Biochemist: This site mixes exposed hydrophobic side chains with charged ones. How can a binder cover the greasy patches without leaving a charge stranded?

Structural biologist: That is the problem facing this nanobody. Its target is a T9SS type A sorting domain-containing protein from an Ignavibacteria bacterium. Structures and binding effects alike are predictions from scoring modelled interfaces, not measurements.

Biochemist: The target sequence is: MIGTPDNFSLTQNYPNPFNPSTKISYSIPSEGKVSLSIFDMTGKEVKSLVNSVQTAGYYSVSFDGSSLASGVYYYRVTVTGQNNFVATRKMLLVK

The starting nanobody is: QVQLQESGGGLVQAGGSLRLSCAASGRTSSIDIMAWFRQTPGKEREFVAAIDLDYGITLYADSVKGRLTISRGNAKNTVSLQMNVLKPDDTAVYYCAARDAERPPTYTYWGQGTQVTVSS

Computed backbone of the complex, before any changes:
């Protein structure tokens, strides 16, 4: 059984490259306000996947890129609470 | 810190060409995207083109597709913007920008800009 995470994490999306769908996984060790967003190469947010308070746990969120052009995208998680966390990773959409 | 230096701006007649260059120096190891933006007086800065330094994948604004080409330069951490079939509407200050992969996803580093003027 997987218990409560000891640490924050943001892992590489799988599959990557992806077409058109992928999963993004992260973990939070304590309750916080979570924002998970997708950005393009211009720095513009193109999708918000999570924007809510979440309890400690392991999370996996599906992302569908079918409406986006092939290219490089970034996903960033921000957790604000008693402890803060920010991480960004790159993913490649190949249609 | 990272410093960006643009070069290659100038005055050119409509239909002409220019090649802009930008070199990054300083602590450049985490720079993963370099880009060009432009700004005309009284308007907000607009995106022109970007290139991912790892994958070589490019992105262009619709207004410049087919006329402007961003590419990685021969020198490390250098990009260029080949500008063809220039129009008076392309007149602007062109800024080089760079993204630090270890910082928030916005462009952290900016050059001072180089003026491009296209006469009719």
């Amino acid at each position: 059984m997987i218990g409560t995470p000891d640490n924050f994490s943001l892992t590489q999306n799988y599959p990557n490259p992806f077409n058109p769908s992928t999963k993004i996984s992260y973990s939070i060790p304590s309750e916080g306000k979570v924002s998970l967003s997708i950005f393009d190469m211009t720095g513009k947010e193109v999708k918000s996947l999570v924007n809510s308070v979440q309890t400690a746990g392991y999370y996996s969120v599906s992302f569908d890129g079918s409406s986006l052009a092939s290219g490089v995208y970034y996903y960033r998680v921000t957790v604000t609470g008693q402890n803060n966390f920010v991480a960004t990773r790159k993913m490649l959409l190949v249609k | 810190q990272v410093q960006l230096q643009e070069s290659g701006g100038g005055l050119v007649q409509a239909g002409g060409s220019l090649r802009l260059s930008c070199a990054a120096s300083g602590r450049t190891s985490s720079i993963d995207i370099m880009a060009w933006f432009r700004q005309t007086p009284g308007k907000e800065r607009e995106f022109v083109a970007a290139i991912d330094l790892d994958y070589g994948i490019t992105l262009y604004a619709d207004s410049v597709k087919g006329r402007l080409t961003i590419s990685r330069g021969n020198a490390k951490n250098t990009v260029s913007l080949q500008m063809n079939v220039l129009k008076p509407d392309d007149t602007a200050v062109y800024y080089c920008a760079a993204r630090d992969a270890e910082r928030p996803p916005t462009y952290t580093y900016w050059g001072q800009g180089t003026q491009v003027t296209v006469s009719s």

What touches what?

Structural biologist: Numbering is sequential along each chain, without an antibody scheme. The target's strands present Phe39, Val72, Tyr74, Arg76, Val86, Thr88, Lys90 and Leu92, beside a loop from Asp40 to Gly43. The binder's Asp32, Asp52 and Asp54 form salt bridges with target Lys90, while its CDR3 reaches Phe39, Arg76 and the loop. Each step mutates the parent sequence, the best binder so far.

Biochemist: What does A50V+D52W do in CDR2?

Structural biologist: It ranks far worse, with no reliable pose. Binder Ala50 grazes target Met41, and Asp52 pairs with Lys90. Tryptophan cannot make that salt bridge, and both replacements add bulk, so either could be responsible.

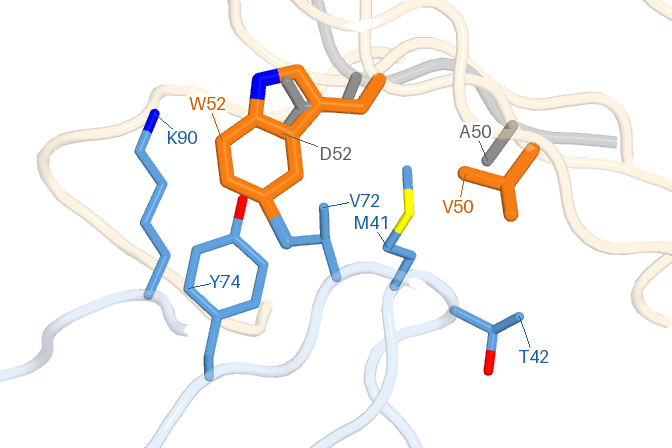
A50V+D52W near target Met41, Val72 and Lys90, with old side chains gray, new ones orange and target residues blue. The close-ups each come from a single predicted structure, whose polar contacts are dashed; the text counts only contacts that most of the models share.

Biochemist: And P104K, in CDR3?

Structural biologist: Predicted affinity increases, making this the parent sequence. Lysine, like proline, only brushes target Arg76. However, binder Arg103 gains a backbone hydrogen bond to Arg76 and Asp52 bonds to target Tyr74, although Asp32 loses its salt bridge. Removing proline may let the loop settle differently.

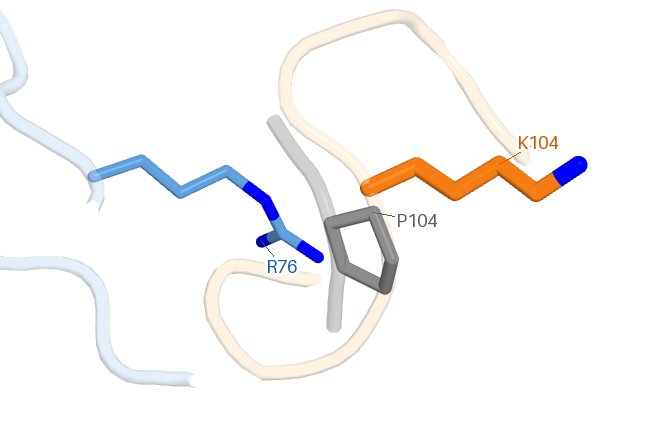
P104K beside target Arg76.

Biochemist: What about I33F+I57S?

Structural biologist: The ranking is about the same, so neither is kept. In CDR1, Phe33 extends isoleucine's contacts with target Met41 and Tyr74 to Val72 and Lys90. In CDR2, Ser57 loosens the hold on target Val72 and Leu92. Hydrogen bonds also reshuffle, and gains may cancel losses.

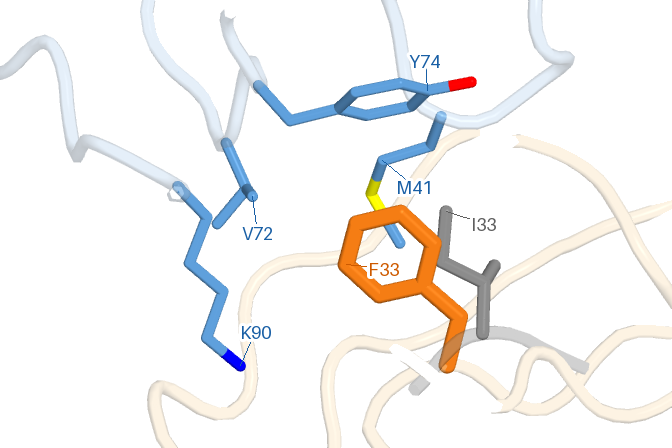
I33F with target Met41, Val72, Tyr74 and Lys90.

Biochemist: How does Y55E fare?

Structural biologist: It is inferior by the score. The CDR2 tyrosine lies against target Val72, Lys90 and Leu92, whereas glutamate just skims Lys90 without a salt bridge. Another acid may be unwelcome between a hydrophobic patch and the binder's aspartates.

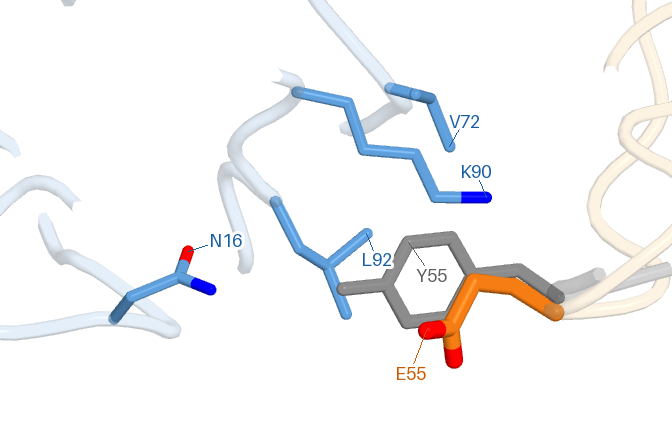
Y55E near target Val72, Lys90 and Leu92.

Biochemist: Then A50W+Y55L+Y107L?

Structural biologist: It is far less likely to bind, by the model, which finds no convincing arrangement. Position 50 grows greatly and two binder tyrosines disappear, including Tyr107 in CDR3, which hydrogen-bonds to the backbone of target Met41 and rests on Thr42. Their effects cannot be separated.

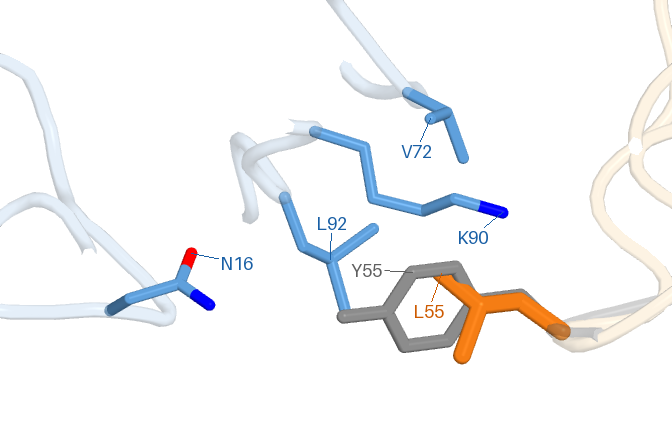
Y55L near target Val72, Lys90 and Leu92, with the variant overlaid on the parent's pose.

Biochemist: And A50M+I57L+Y107G?

Structural biologist: Predicted affinity decreases sharply, and the pose is again uncertain. Leucine keeps position 57 hydrophobic, but glycine removes the tyrosine that meets the target loop. Crowding at binder position 50 is also plausible, though unproven.

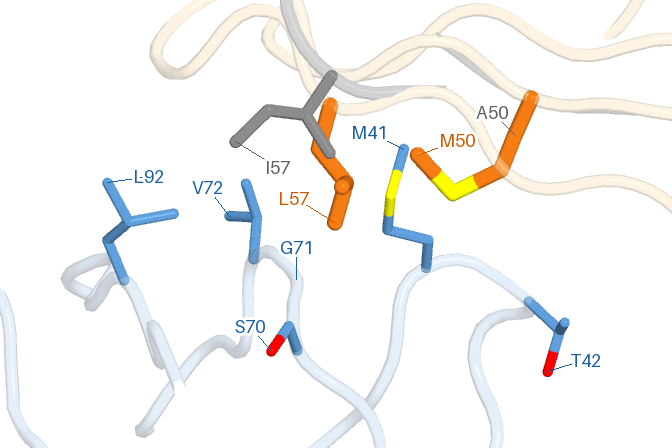
A50M+I57L near target Met41, Val72 and Leu92, with the variant superimposed on the parent's pose.

Biochemist: What happens with D52P+Y55S+Y107K?

Structural biologist: It ranks worse and docks differently. Binder Pro52 meets target Leu92 in place of aspartate's bonds to Tyr74 and Lys90, Ser55 only grazes Leu92, and Lys107 finds no lasting partner. Losing polar anchors in both CDRs may explain the shift.

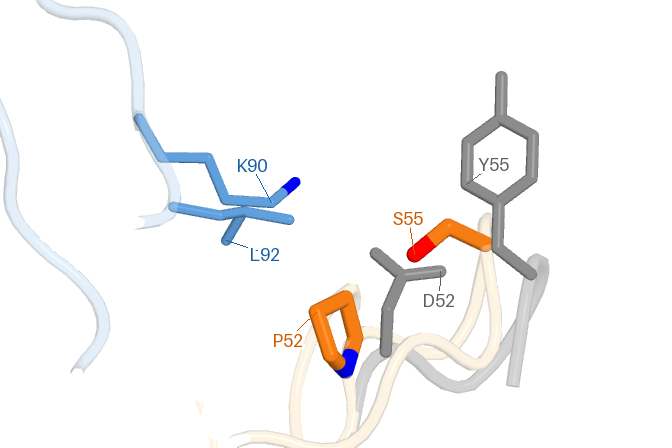
D52P+Y55S near target Lys90 and Leu92, with the old binder overlaid on the new pose.

Biochemist: And Y107V alone?

Structural biologist: By the score it is inferior. The pose changes, and valine makes no stable contact. It lacks tyrosine's reach and hydroxyl, which suggests that the bond to target Met41 and the contact with Thr42 help position the binder.

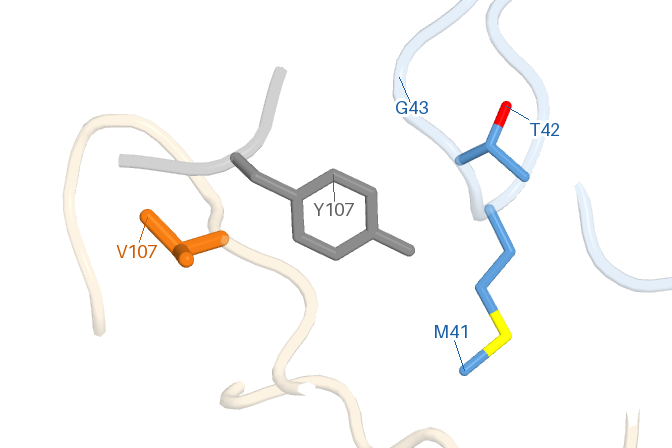
Y107V beside target Met41, Thr42 and Gly43.

Biochemist: What does L59M do?

Structural biologist: Predicted affinity is essentially unchanged, and the parent sequence stays. This CDR2 methionine keeps leucine's contact with target Met41 and adds Thr42, apparently too little to matter.

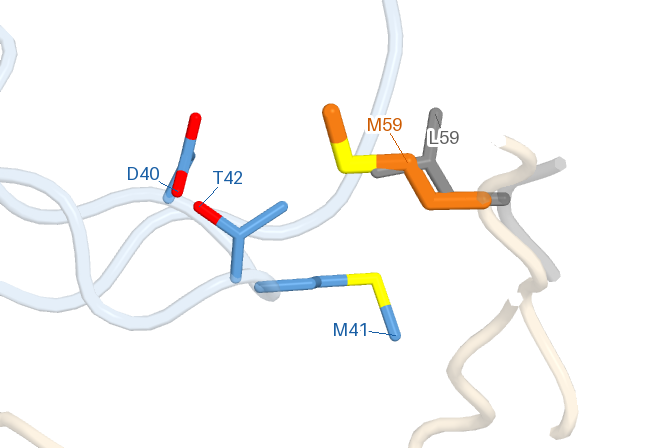
L59M beside target Asp40, Met41 and Thr42.

Biochemist: What about D32N+I33V+Y55S?

Structural biologist: It ranks about level and is not adopted. Binder Asn32 loses aspartate's faint contacts, Val33 eases off target Met41 and Tyr74, and Ser55 retains only a light touch on Val72. Binder Arg99 gains a hydrogen bond to the backbone of target Asp40. That may compensate, or the lost contacts may be worth little.

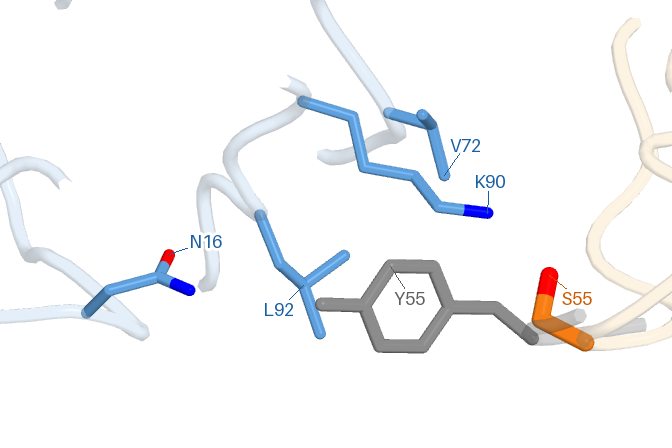
Y55S near target Val72, Lys90 and Leu92.

Biochemist: And R99M, in CDR3?

Structural biologist: It is far superior by the score and becomes the parent sequence. Arginine lies against target Tyr74, while methionine only brushes Met41 and Gly43. Binder Ala101 and Pro105 now cover Tyr74, although Asp52 loses its bond there. The gain may come from removing a positive charge from a largely hydrophobic surface flanked by target Arg76 and Lys90.

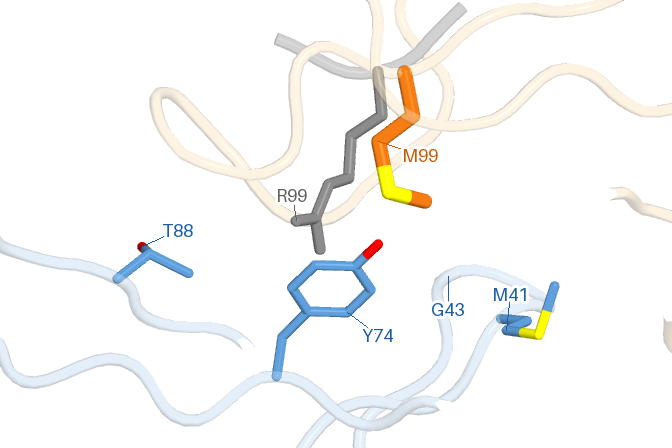
R99M among target Met41, Gly43, Tyr74 and Thr88.

Biochemist: How does Y55G+L59R compare?

Structural biologist: It ranks better, and both mutations carry forward. Binder Gly55 gives up tyrosine's remaining contact with target Lys90. Arg59 forms a salt bridge with target Asp40 while lying along Met41 and Thr42. Its long stem and charged tip suit that loop, a plausible source of the gain, though neither mutation is tested alone.

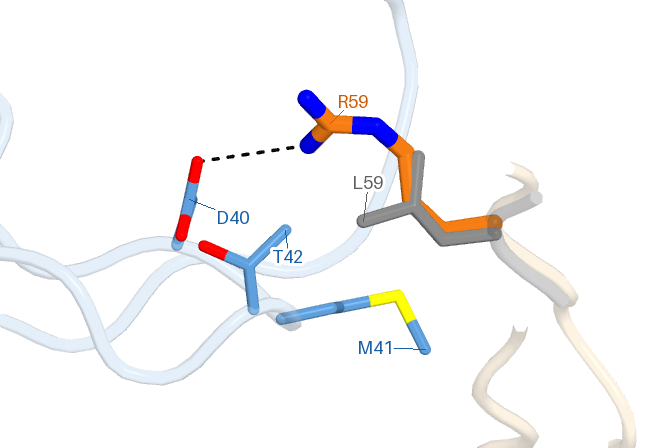
L59R with target Asp40, Met41 and Thr42.

Biochemist: Then A50G+P105I?

Structural biologist: Predicted affinity decreases. Binder Ala50 by now sits snugly against target Met41, and glycine weakens that contact. Ile105 keeps proline's contacts with target Phe39, Arg76 and Thr88 but loses Tyr74. Either loss could matter.

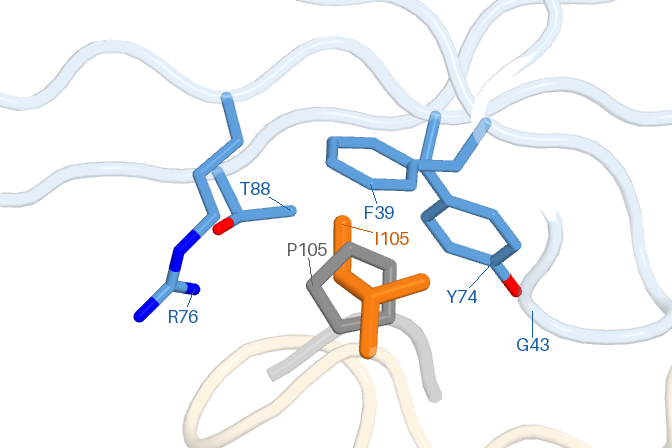
P105I among target Phe39, Tyr74, Arg76 and Thr88.

Biochemist: And I57V?

Structural biologist: The score hardly moves, so isoleucine stays. Valine keeps target Val72 and trades Leu92 for Gly71, suggesting some latitude here.

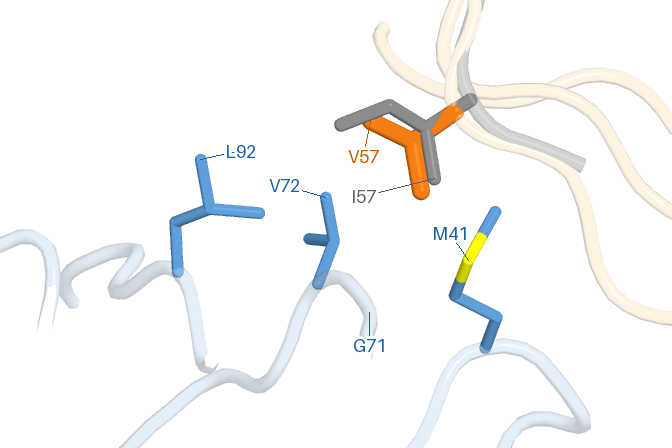
I57V near target Gly71, Val72 and Leu92.

Biochemist: What about I33A+E102G+T108S?

Structural biologist: This is more likely to bind, by the model, and becomes the parent sequence. Binder Ala33 retreats from target Met41 and only skims Tyr74. Gly102, like glutamate, makes glancing contacts, and position 108 has no steady partner either way. Elsewhere, binder Met99 reaches target Tyr74, Ala101 gains a backbone hydrogen bond to Thr88, and Lys104 meets Phe39. Smaller side chains may let CDR3 seat better, but no single mutation can be credited.

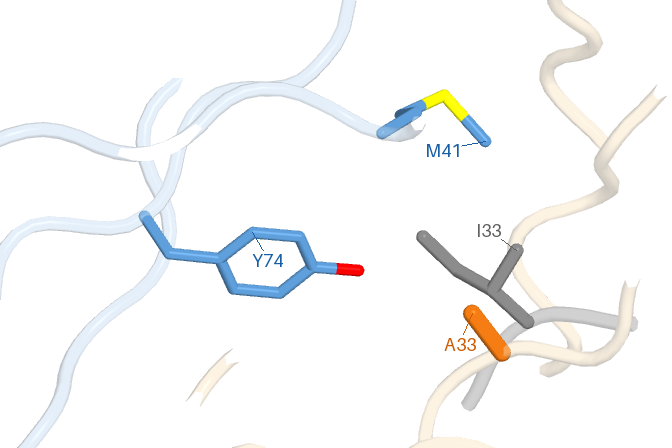
I33A near target Met41 and Tyr74.

Biochemist: How does D52E+G102L fare?

Structural biologist: It ranks worse. Binder Glu52 preserves the salt bridge to target Lys90 and adds contact with Val72, while Asp32 regains its bridge. Leu102 loses glycine's light contacts with target Val86 and Thr88, and binder Lys104 leaves Phe39. CDR3 may be disturbed, but the contacts give no clear explanation.

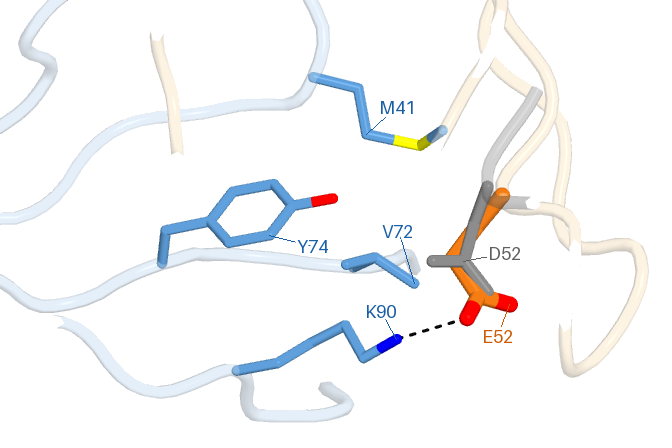
D52E with target Val72, Tyr74 and Lys90.

Biochemist: And P105W?

Structural biologist: It is far inferior by the score. Tryptophan still meets target Phe39 and Arg76, but swaps Tyr74 for Gly43. Binder Ala101 and Arg103 lose their backbone hydrogen bonds, and Lys104 loses target Phe39. The large ring probably displaces CDR3, and new contacts from binder Asp32 do not make up for it.

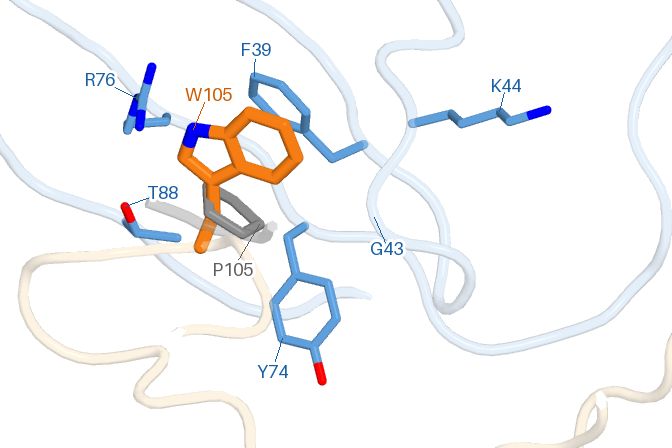
P105W among target Phe39, Gly43, Tyr74 and Arg76.

Biochemist: Which design comes out best overall?

Structural biologist: The one carrying I33A+Y55G+L59R+R99M+E102G+P104K+T108S. It ranks far better than the start, with a confidently predicted interface.

Its sequence is: QVQLQESGGGLVQAGGSLRLSCAASGRTSSIDAMAWFRQTPGKEREFVAAIDLDGGITRYADSVKGRLTISRGNAKNTVSLQMNVLKPDDTAVYYCAAMDAGRKPTYSYWGQGTQVTVSS

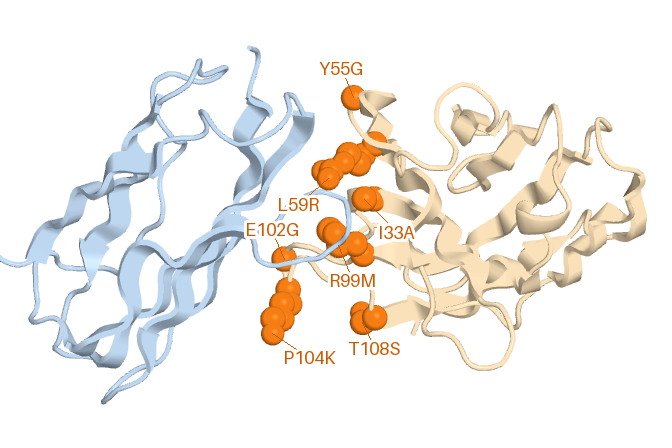
The final complex, target pale blue and binder pale orange, with side chains that differ from the start as orange spheres.

Biochemist: So what does this target want from a binder?

Structural biologist: The predictions favor matched charges around a compact hydrophobic centre. Binder Asp52 and Asp54 pair with target Lys90, and Arg59 with Asp40. Binder Met99, Ala101 and Pro105 cover target Tyr74, with the proline also meeting Phe39 and Arg76, while isoleucine or valine at 57 covers Val72. Binder Ala50, Phe47 and Tyr107 hold the target's Met41 and Thr42, the tyrosine adding a hydrogen bond. The CDR3 backbone bonds to target Arg76 and Thr88, and small residues at binder positions 33, 55 and 102 are accommodated.

The predictions disfavor arginine at binder position 99, glutamate at 55, bulk at 105 and loss of Tyr107. Every variant replacing Ala50 or Asp52 also ranks worse, though always with other mutations present.